Substitutions in a minibinder against a Patescibacteria four helix bundle protein

The starting design is a 70-residue minibinder that lays its second and third helices against the target, a four helix bundle protein from the Patescibacteria group. None of these binders has been made or tested, so all structures and binding effects are predictions.

Target sequence, possibly one domain of the protein: MKKIFRFREWPVYQEALNFRNWVIENIVPLIPEEERYELTSQLKRALNSIILNIAEGAYRISDKDFAHFLNNSVTSLNEAVACFDICLKDKYINKNLHAEAITLSNNLAKQLIAFHKSLMR

Starting binder: SEEEAYLAELQRALAAVEQGDRSPDAFMALLWALSRFIGVTDDEEEVEFYIDQFAEARREYRAAEEEEEQ

In silico complex, binder last:
């Protein structure tokens, strides 16, 4: 059983989960309730999509198919970054918290992009 | 330093695969070693080099899996 789903052990999968948890714990509570079905919903969907695209790409027969799903994860991460920018602009979060979110976003992006590049080599 | 330690670990993991260890555990160790190194280095050329090395190791791992399924 455990050996069948080993994509769950991949660093990029675990970092995507940790990234989502950090955003849920540190950013989402600061977003006003009136955003629940707007910005908050969009952000949560983007976070989930990062993770779900890694899982969808796992064990695809074609490296190009796998790379496509990793690119979708990168695209979803860009959407989350845009949400953080909106949070800063609307003053839901301060500059320090925004910088922390961007740093974590960059770290995850490095992992996704490296894995994607390896599939295209 | 941390970067030097992670690079040494990455080099060992690559060497194990290059010497014929095609086990899922060896490949997982390589994947983690690459991830750790990428996370701490600013040397883009070195990152690209080890992405190339990893890509070749992954292709060999996948080919070994296909032969076993036949």
């Amino acid at each position: 059983m455990k050996k069948i789903f080993r994509f769950r052990e991949w660093p990029v999968y675990q970092e995507a989960l940790n990234f989502r948890n950090w955003v849920i714990e540190n950013i989402v509570p600061l977003i006003p309730e009136e955003e629940r079905y707007e910005l908050t919903s969009q952000l949560k969907r983007a976070l989930n999509s990062i993770i779900l695209n890694i899982a969808e790409g796992a064990y695809r027969i074609s490296d190009k198919d796998f790379a496509h799903f990793l690119n979708n994860s990168v695209t979803s991460l860009n959407e989350a970054v845009a949400c953080f920018d909106i949070c800063l602009k609307d003053k839901y979060i301060n500059k320090n918290l925004h910088a922390e979110a961007i740093t974590l976003s960059n770290n995850l992006a490095k992992q996704l992009i490296a894995f994607h590049k390896s599939l295209m080599r | 330093s941390e970067e030097e330690a992670y690079l040494a670990e990455l080099q060992r993991a690559l060497a194990a695969v290059e010497q014929g260890d095609r086990s899922p555990d060896a490949f997982m160790a390589l994947l983690w070693a690459l991830s750790r190194f990428i996370g701490v280095t600013d040397d883009e050329e070195e990152v690209e080099f080890y992405i190339d090395q990893f890509a070749e190791a992954r292709r060999e791992y996948r080919a070994a899996e296909e032969e076993e399924e036949q």

On binder helix 2, Met28, Leu31 and Trp32 gather around the target's Trp10 and Pro11. On helix 3, Ile51, Phe54 and Ala55 cover the target's C-terminal stretch around Ser118. Salt bridges tie binder Asp25, Glu48, Asp52 and Arg58 to the target. Each mutant carries substitutions in the binder and is compared with the template, meaning the best design so far.

The first mutant changes tryptophan 32 to phenylalanine and serine 35 to histidine, and it scores below the template. Trp32 touches target Trp10, Pro11 and Gln14 and hydrogen bonds to the Glu9 backbone. Phenylalanine lacks the indole NH and keeps only Pro11. His35 gains a hydrogen bond to target Glu15 but loses serine's side-chain bond to Gln111. Either change could be responsible.

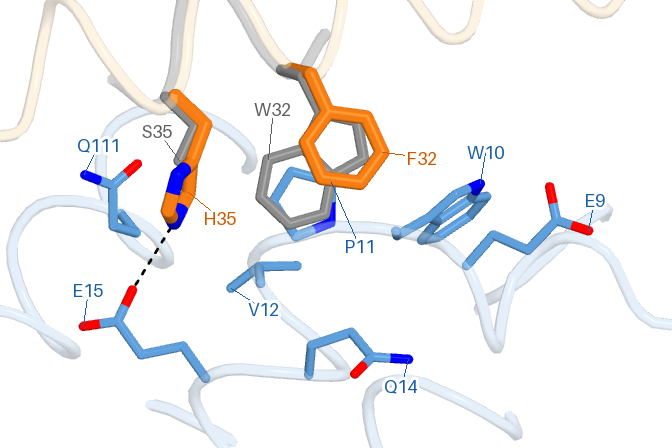
Binder positions 32 and 35 changing to phenylalanine and histidine near target Pro11 and Gln111, with old side chains gray, new ones orange and target residues blue. In every panel, a dashed line is a polar contact in that particular model; the text goes by what most predictions agree on, which may be fewer bonds.

Changing aspartate 25 to glutamate, alanine 55 to proline and arginine 58 to lysine is predicted to be very harmful. The mutant has no reliable placement on the target. Both charge changes are conservative, so I suspect the proline, which removes a backbone hydrogen bond within helix 3 where Ala55 meets target Ser118 and Arg121.

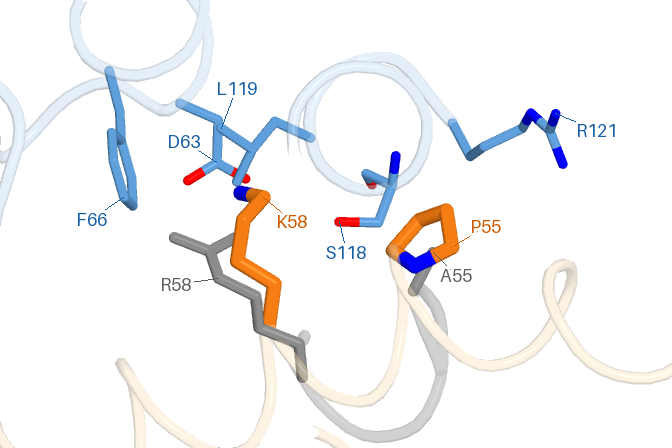
Alanine 55 to proline and arginine 58 to lysine, overlaid on the template's pose near target Asp63 and Ser118.

With tryptophan 32 to valine, serine 35 to lysine and isoleucine 51 to leucine, the modelled interface deteriorates badly. No dependable pose emerges. A long, charged lysine may fit poorly where serine sits against target Pro11 and Gln111, though all three substitutions alter contact residues.

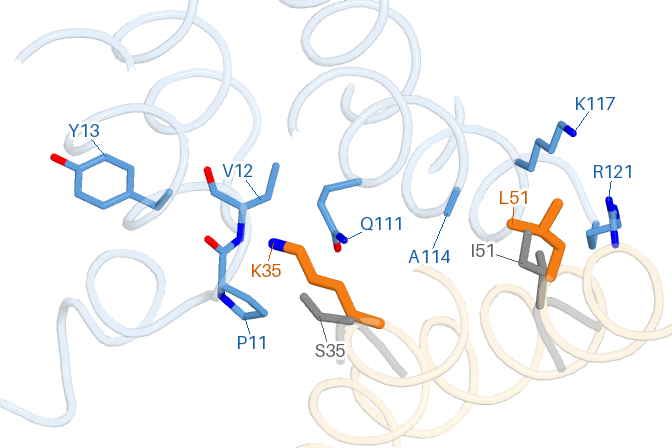
Serine 35 to lysine and isoleucine 51 to leucine, superimposed on the template's pose by target Pro11 and Ala114.

The combination of tryptophan 32 to methionine and arginine 58 to threonine comes out far behind in the prediction. Its position on the target is uncertain. Threonine is short and neutral, so it could not reproduce Arg58's salt bridge with target Asp63, but the loss of the tryptophan ring complicates that explanation.

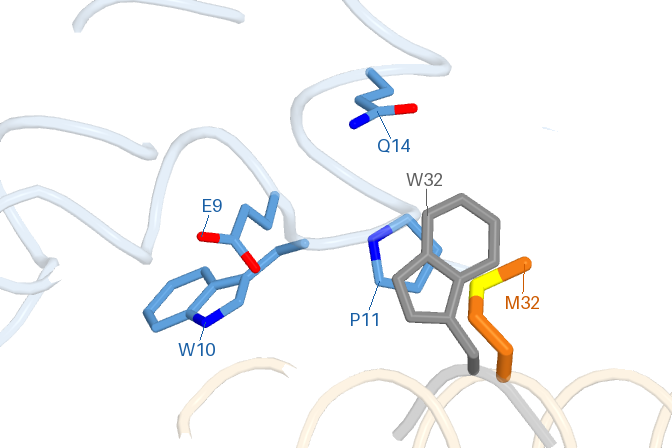
Tryptophan 32 to methionine, placed on the template's pose beside target Trp10 and Pro11.

Next come serine 35 to threonine and aspartate 52 to asparagine, which together score far below the template. There is no trustworthy pose to inspect. Asparagine removes the charge that pairs with target Arg121, while threonine adds a branch close to target Pro11. Both are chemically modest, and their effects cannot be separated.

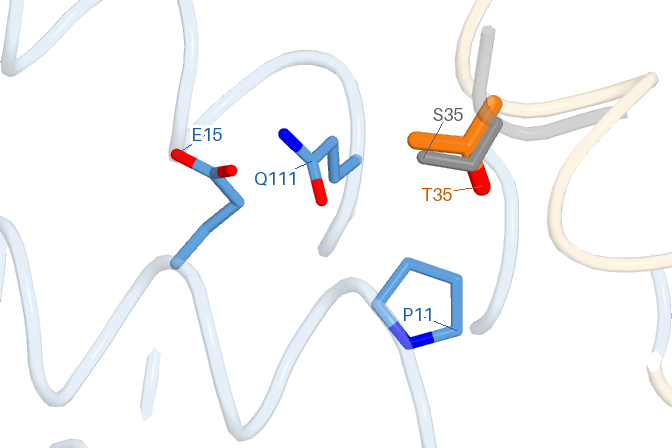
Serine 35 to threonine near target Pro11, Glu15 and Gln111.

A mutant with aspartate 25 to phenylalanine, isoleucine 51 to valine and arginine 58 to lysine also falls far behind in the prediction. It finds no convincing binding arrangement. Phenylalanine gives up the salt bridge to target Arg6, valine offers less surface to the Ala114 patch, and lysine has fewer ways than arginine to engage Asp63.

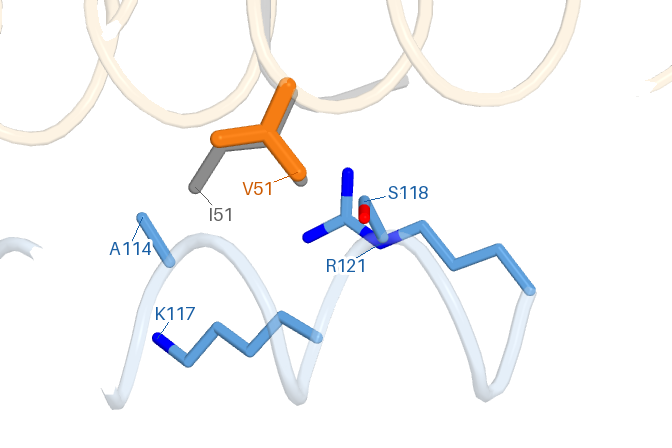
Isoleucine 51 to valine among target Ala114, Lys117, Ser118 and Arg121.

Taking leucine 31 to alanine, glutamate 48 to arginine and alanine 55 to threonine is predicted to do serious harm. The pose is again unresolved. Alanine would remove most of the side chain covering target Trp10 and Pro11, and Arg48 would face the like charges of target Lys117 and Arg121, glutamate's former partners.

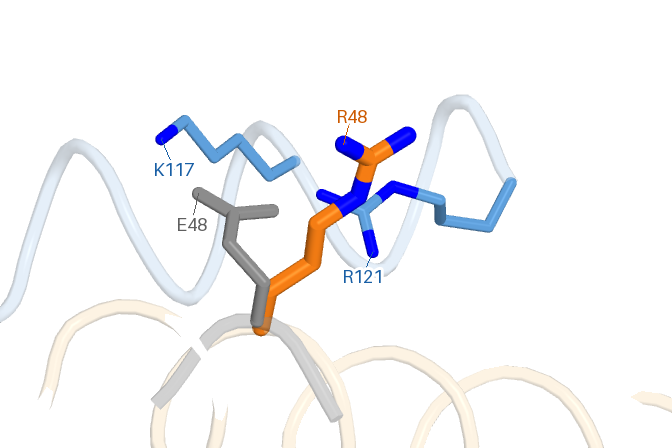
Glutamate 48 to arginine, laid onto the template's pose beside target Lys117 and Arg121.

When glutamine 53 goes to glutamate and arginine 62 to tyrosine, the modelled interface deteriorates sharply. Position 53 makes no lasting target contact either way. Tyr62 loses arginine's hydrogen bond to the target Ile61 backbone, and binder Met28 leaves target Arg6. The lost positive charge may matter, but these few contacts do not fully explain the drop.

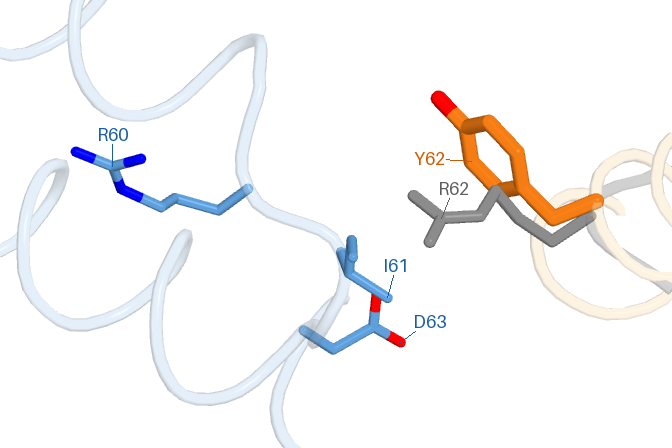
Arginine 62 to tyrosine near target Arg60, Ile61 and Asp63.

Substituting alanine 55 to leucine and arginine 58 to histidine scores far below the template. The binder cannot be placed with confidence. Leucine may crowd target Ser118 and Arg121, and histidine, shorter than arginine and mostly neutral, is an unlikely salt bridge partner for target Asp63.

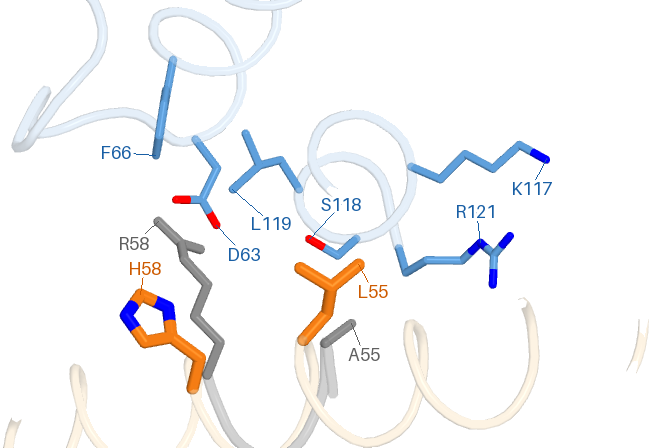
Alanine 55 to leucine and arginine 58 to histidine, overlaid on the template's pose near target Asp63 and Arg121.

The pairing of leucine 31 to methionine and glutamate 68 to alanine comes out ahead in the prediction. Met31 retains target Trp10 and Pro11 and also reaches Phe115, plausibly because its flexible, unbranched chain extends farther across this nonpolar surface. Position 68 has no stable target contact before or after, although it could contribute indirectly. This mutant becomes the template.

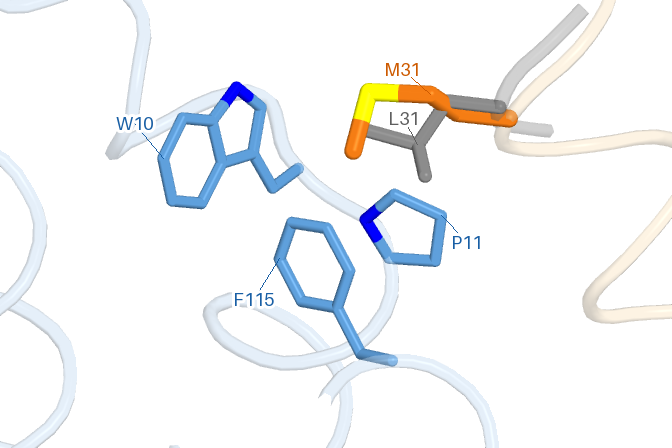
Leucine 31 to methionine beside target Trp10, Pro11 and Phe115.

With proline 24 to glutamate, tryptophan 32 to threonine and leucine 34 to phenylalanine, the modelled interface improves. Pro24 only grazes target Arg6, whereas Glu24 forms a salt bridge with it. Phe34 reaches target Ala114, which leucine did not steadily touch. Binder Ile38 also picks up Ala114, and the Gly39 backbone bonds to target Asn107. These gains apparently outweigh the losses: Thr32 just brushes target Pro11, and Ser35 trades its hydrogen bonds to target Gln111 for packing. The large ring at 32 is thus dispensable in this combination, and all three substitutions carry forward.

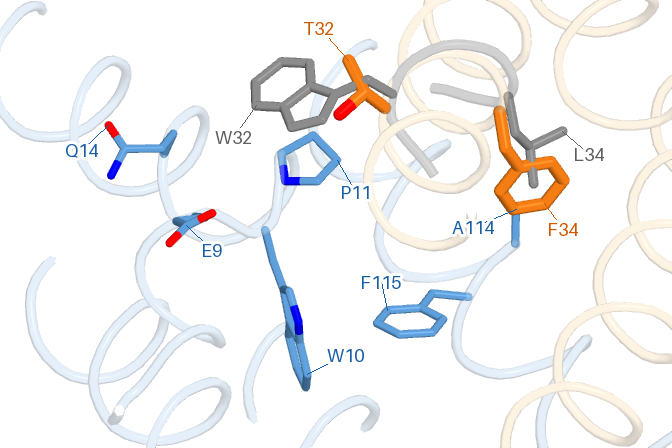
Tryptophan 32 to threonine and leucine 34 to phenylalanine near target Pro11 and Ala114.

Changing methionine 31 to arginine and arginine 59 to histidine is predicted to be strongly harmful. His59 preserves the hydrogen bond to the target Arg121 backbone. Arg31 lies against target Trp10 and Phe115 but loses Pro11. Placing a charge in that nonpolar patch is the likelier cost, and a new salt bridge from binder Glu65 to target Lys2 does not rescue the mutant.

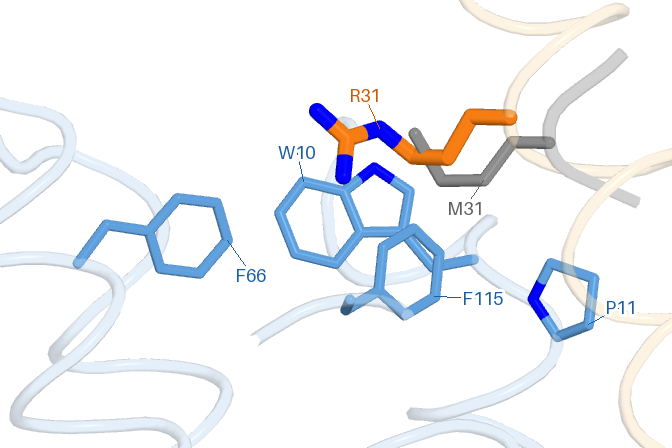
Methionine 31 to arginine among target Trp10, Pro11, Phe66 and Phe115.

The mutant carrying glutamate 24 to isoleucine and glutamate 48 to arginine scores below the template. Ile24 still touches target Arg6 but cannot pair with its charge. Arg48 loses the salt bridges to target Lys117 and Arg121 and hardly meets the latter. Both substitutions take an acid away from basic partners, which probably explains the result.

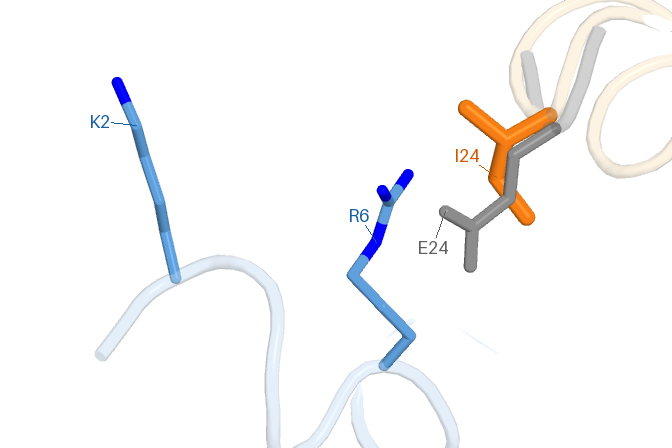
Glutamate 24 to isoleucine near target Lys2 and Arg6.

Together, methionine 28 to tyrosine and isoleucine 38 to aspartate come out well behind in the prediction. Tyr28 swaps target Glu9 for Arg6 and adds a hydrogen bond to Trp10. Asp38 makes a backbone hydrogen bond to target Lys110 but loses isoleucine's packing on Lys110 and Ala114. Binder Ser35, Gly39 and Asp42 lose contacts too, suggesting that this end of helix 2 relies on a nonpolar anchor.

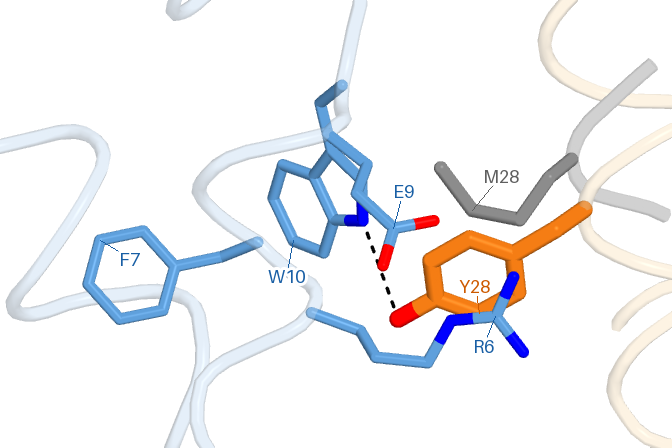
Methionine 28 to tyrosine beside target Arg6, Glu9 and Trp10.

Changing aspartate 25 to proline and phenylalanine 34 to tryptophan is predicted to be helpful. The larger ring of Trp34 spans target Ala114 and Phe115, where phenylalanine reached only Ala114. Pro25 gives up the salt bridge to target Arg6, but binder Glu65 now forms one, and proline is usually tolerated near the start of a helix. Binder Glu24 ends up near the like charge of target Glu9. The wider aromatic contact may offset that, and this mutant is the new template.

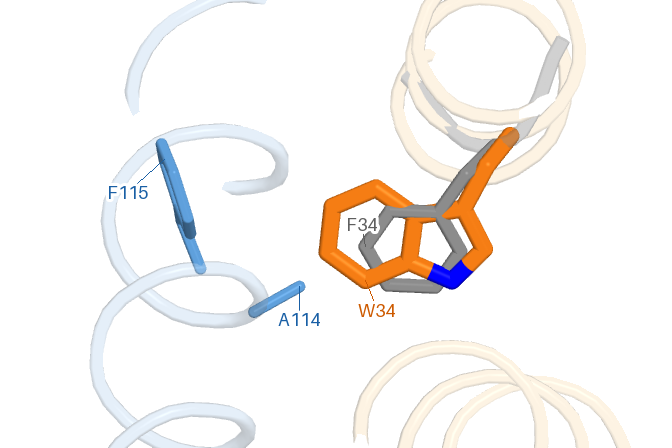
Phenylalanine 34 to tryptophan against target Ala114 and Phe115.

After methionine 28 to serine and serine 35 to proline, the modelled interface deteriorates greatly. Ser28 no longer reaches target Glu9 or Trp10. Pro35 still sits on target Pro11 and Gln111, but a proline mid-helix may distort the backbone. Binder Met31 also shifts from target Pro11 toward Phe115.

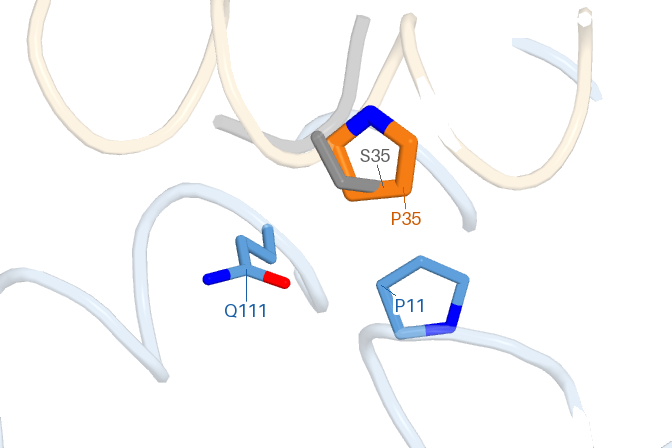
Serine 35 to proline beside target Pro11 and Gln111.

A mutant with isoleucine 51 to leucine and glutamate 65 to aspartate scores below the template. Leu51 keeps target Lys117, Ser118 and Arg121 but loses Ala114. Asp65 retains the salt bridge to target Arg6 and adds one to Lys2. The visible loss is therefore at 51, where isoleucine's branching may fit better.

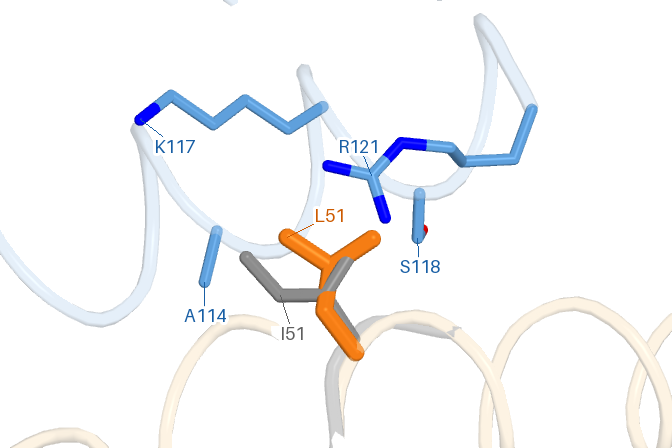
Isoleucine 51 to leucine among target Ala114, Lys117, Ser118 and Arg121.

The best design overall scores far above the start and has a confidently predicted interface. It carries Glu24, Pro25, Met31, Thr32, Trp34 and Ala68.

Final binder: SEEEAYLAELQRALAAVEQGDRSEPAFMALMTAWSRFIGVTDDEEEVEFYIDQFAEARREYRAAEEEAEQ

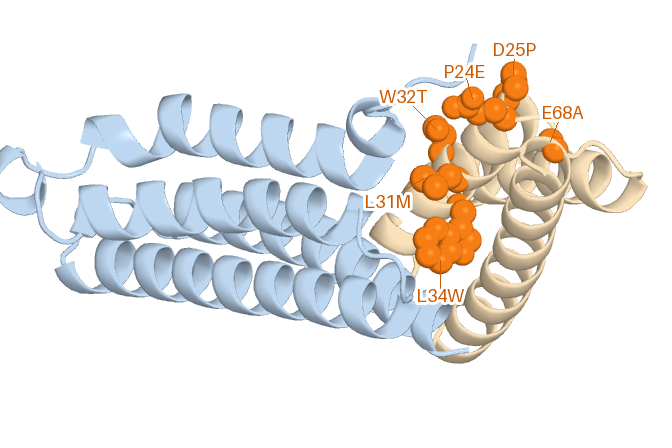
The final complex, with the target pale blue, the binder pale orange and side chains differing from the start as orange spheres.

For this target, the predictions favor a nonpolar center bordered by matched charges, though every mutant combines substitutions and individual preferences remain inferences. Binder Met28 and Met31 cover target Trp10, while a large aromatic at 34, together with Ile38, Ile51 and Phe54, covers the Ala114 and Phe115 patch. Small residues appear to suit positions 35 and 55. Around this center, the predictions favor binder acids at 42 for target Lys110, at 48 and 52 for the Lys117 and Arg121 region, and at 65 and 69 for Arg6 and Lys2, with arginines at 58 and 62 facing target Asp63. They disfavor charges at binder 31 or 38, a positive residue at 48, a short side chain at 28, and proline in the middle of either contact helix.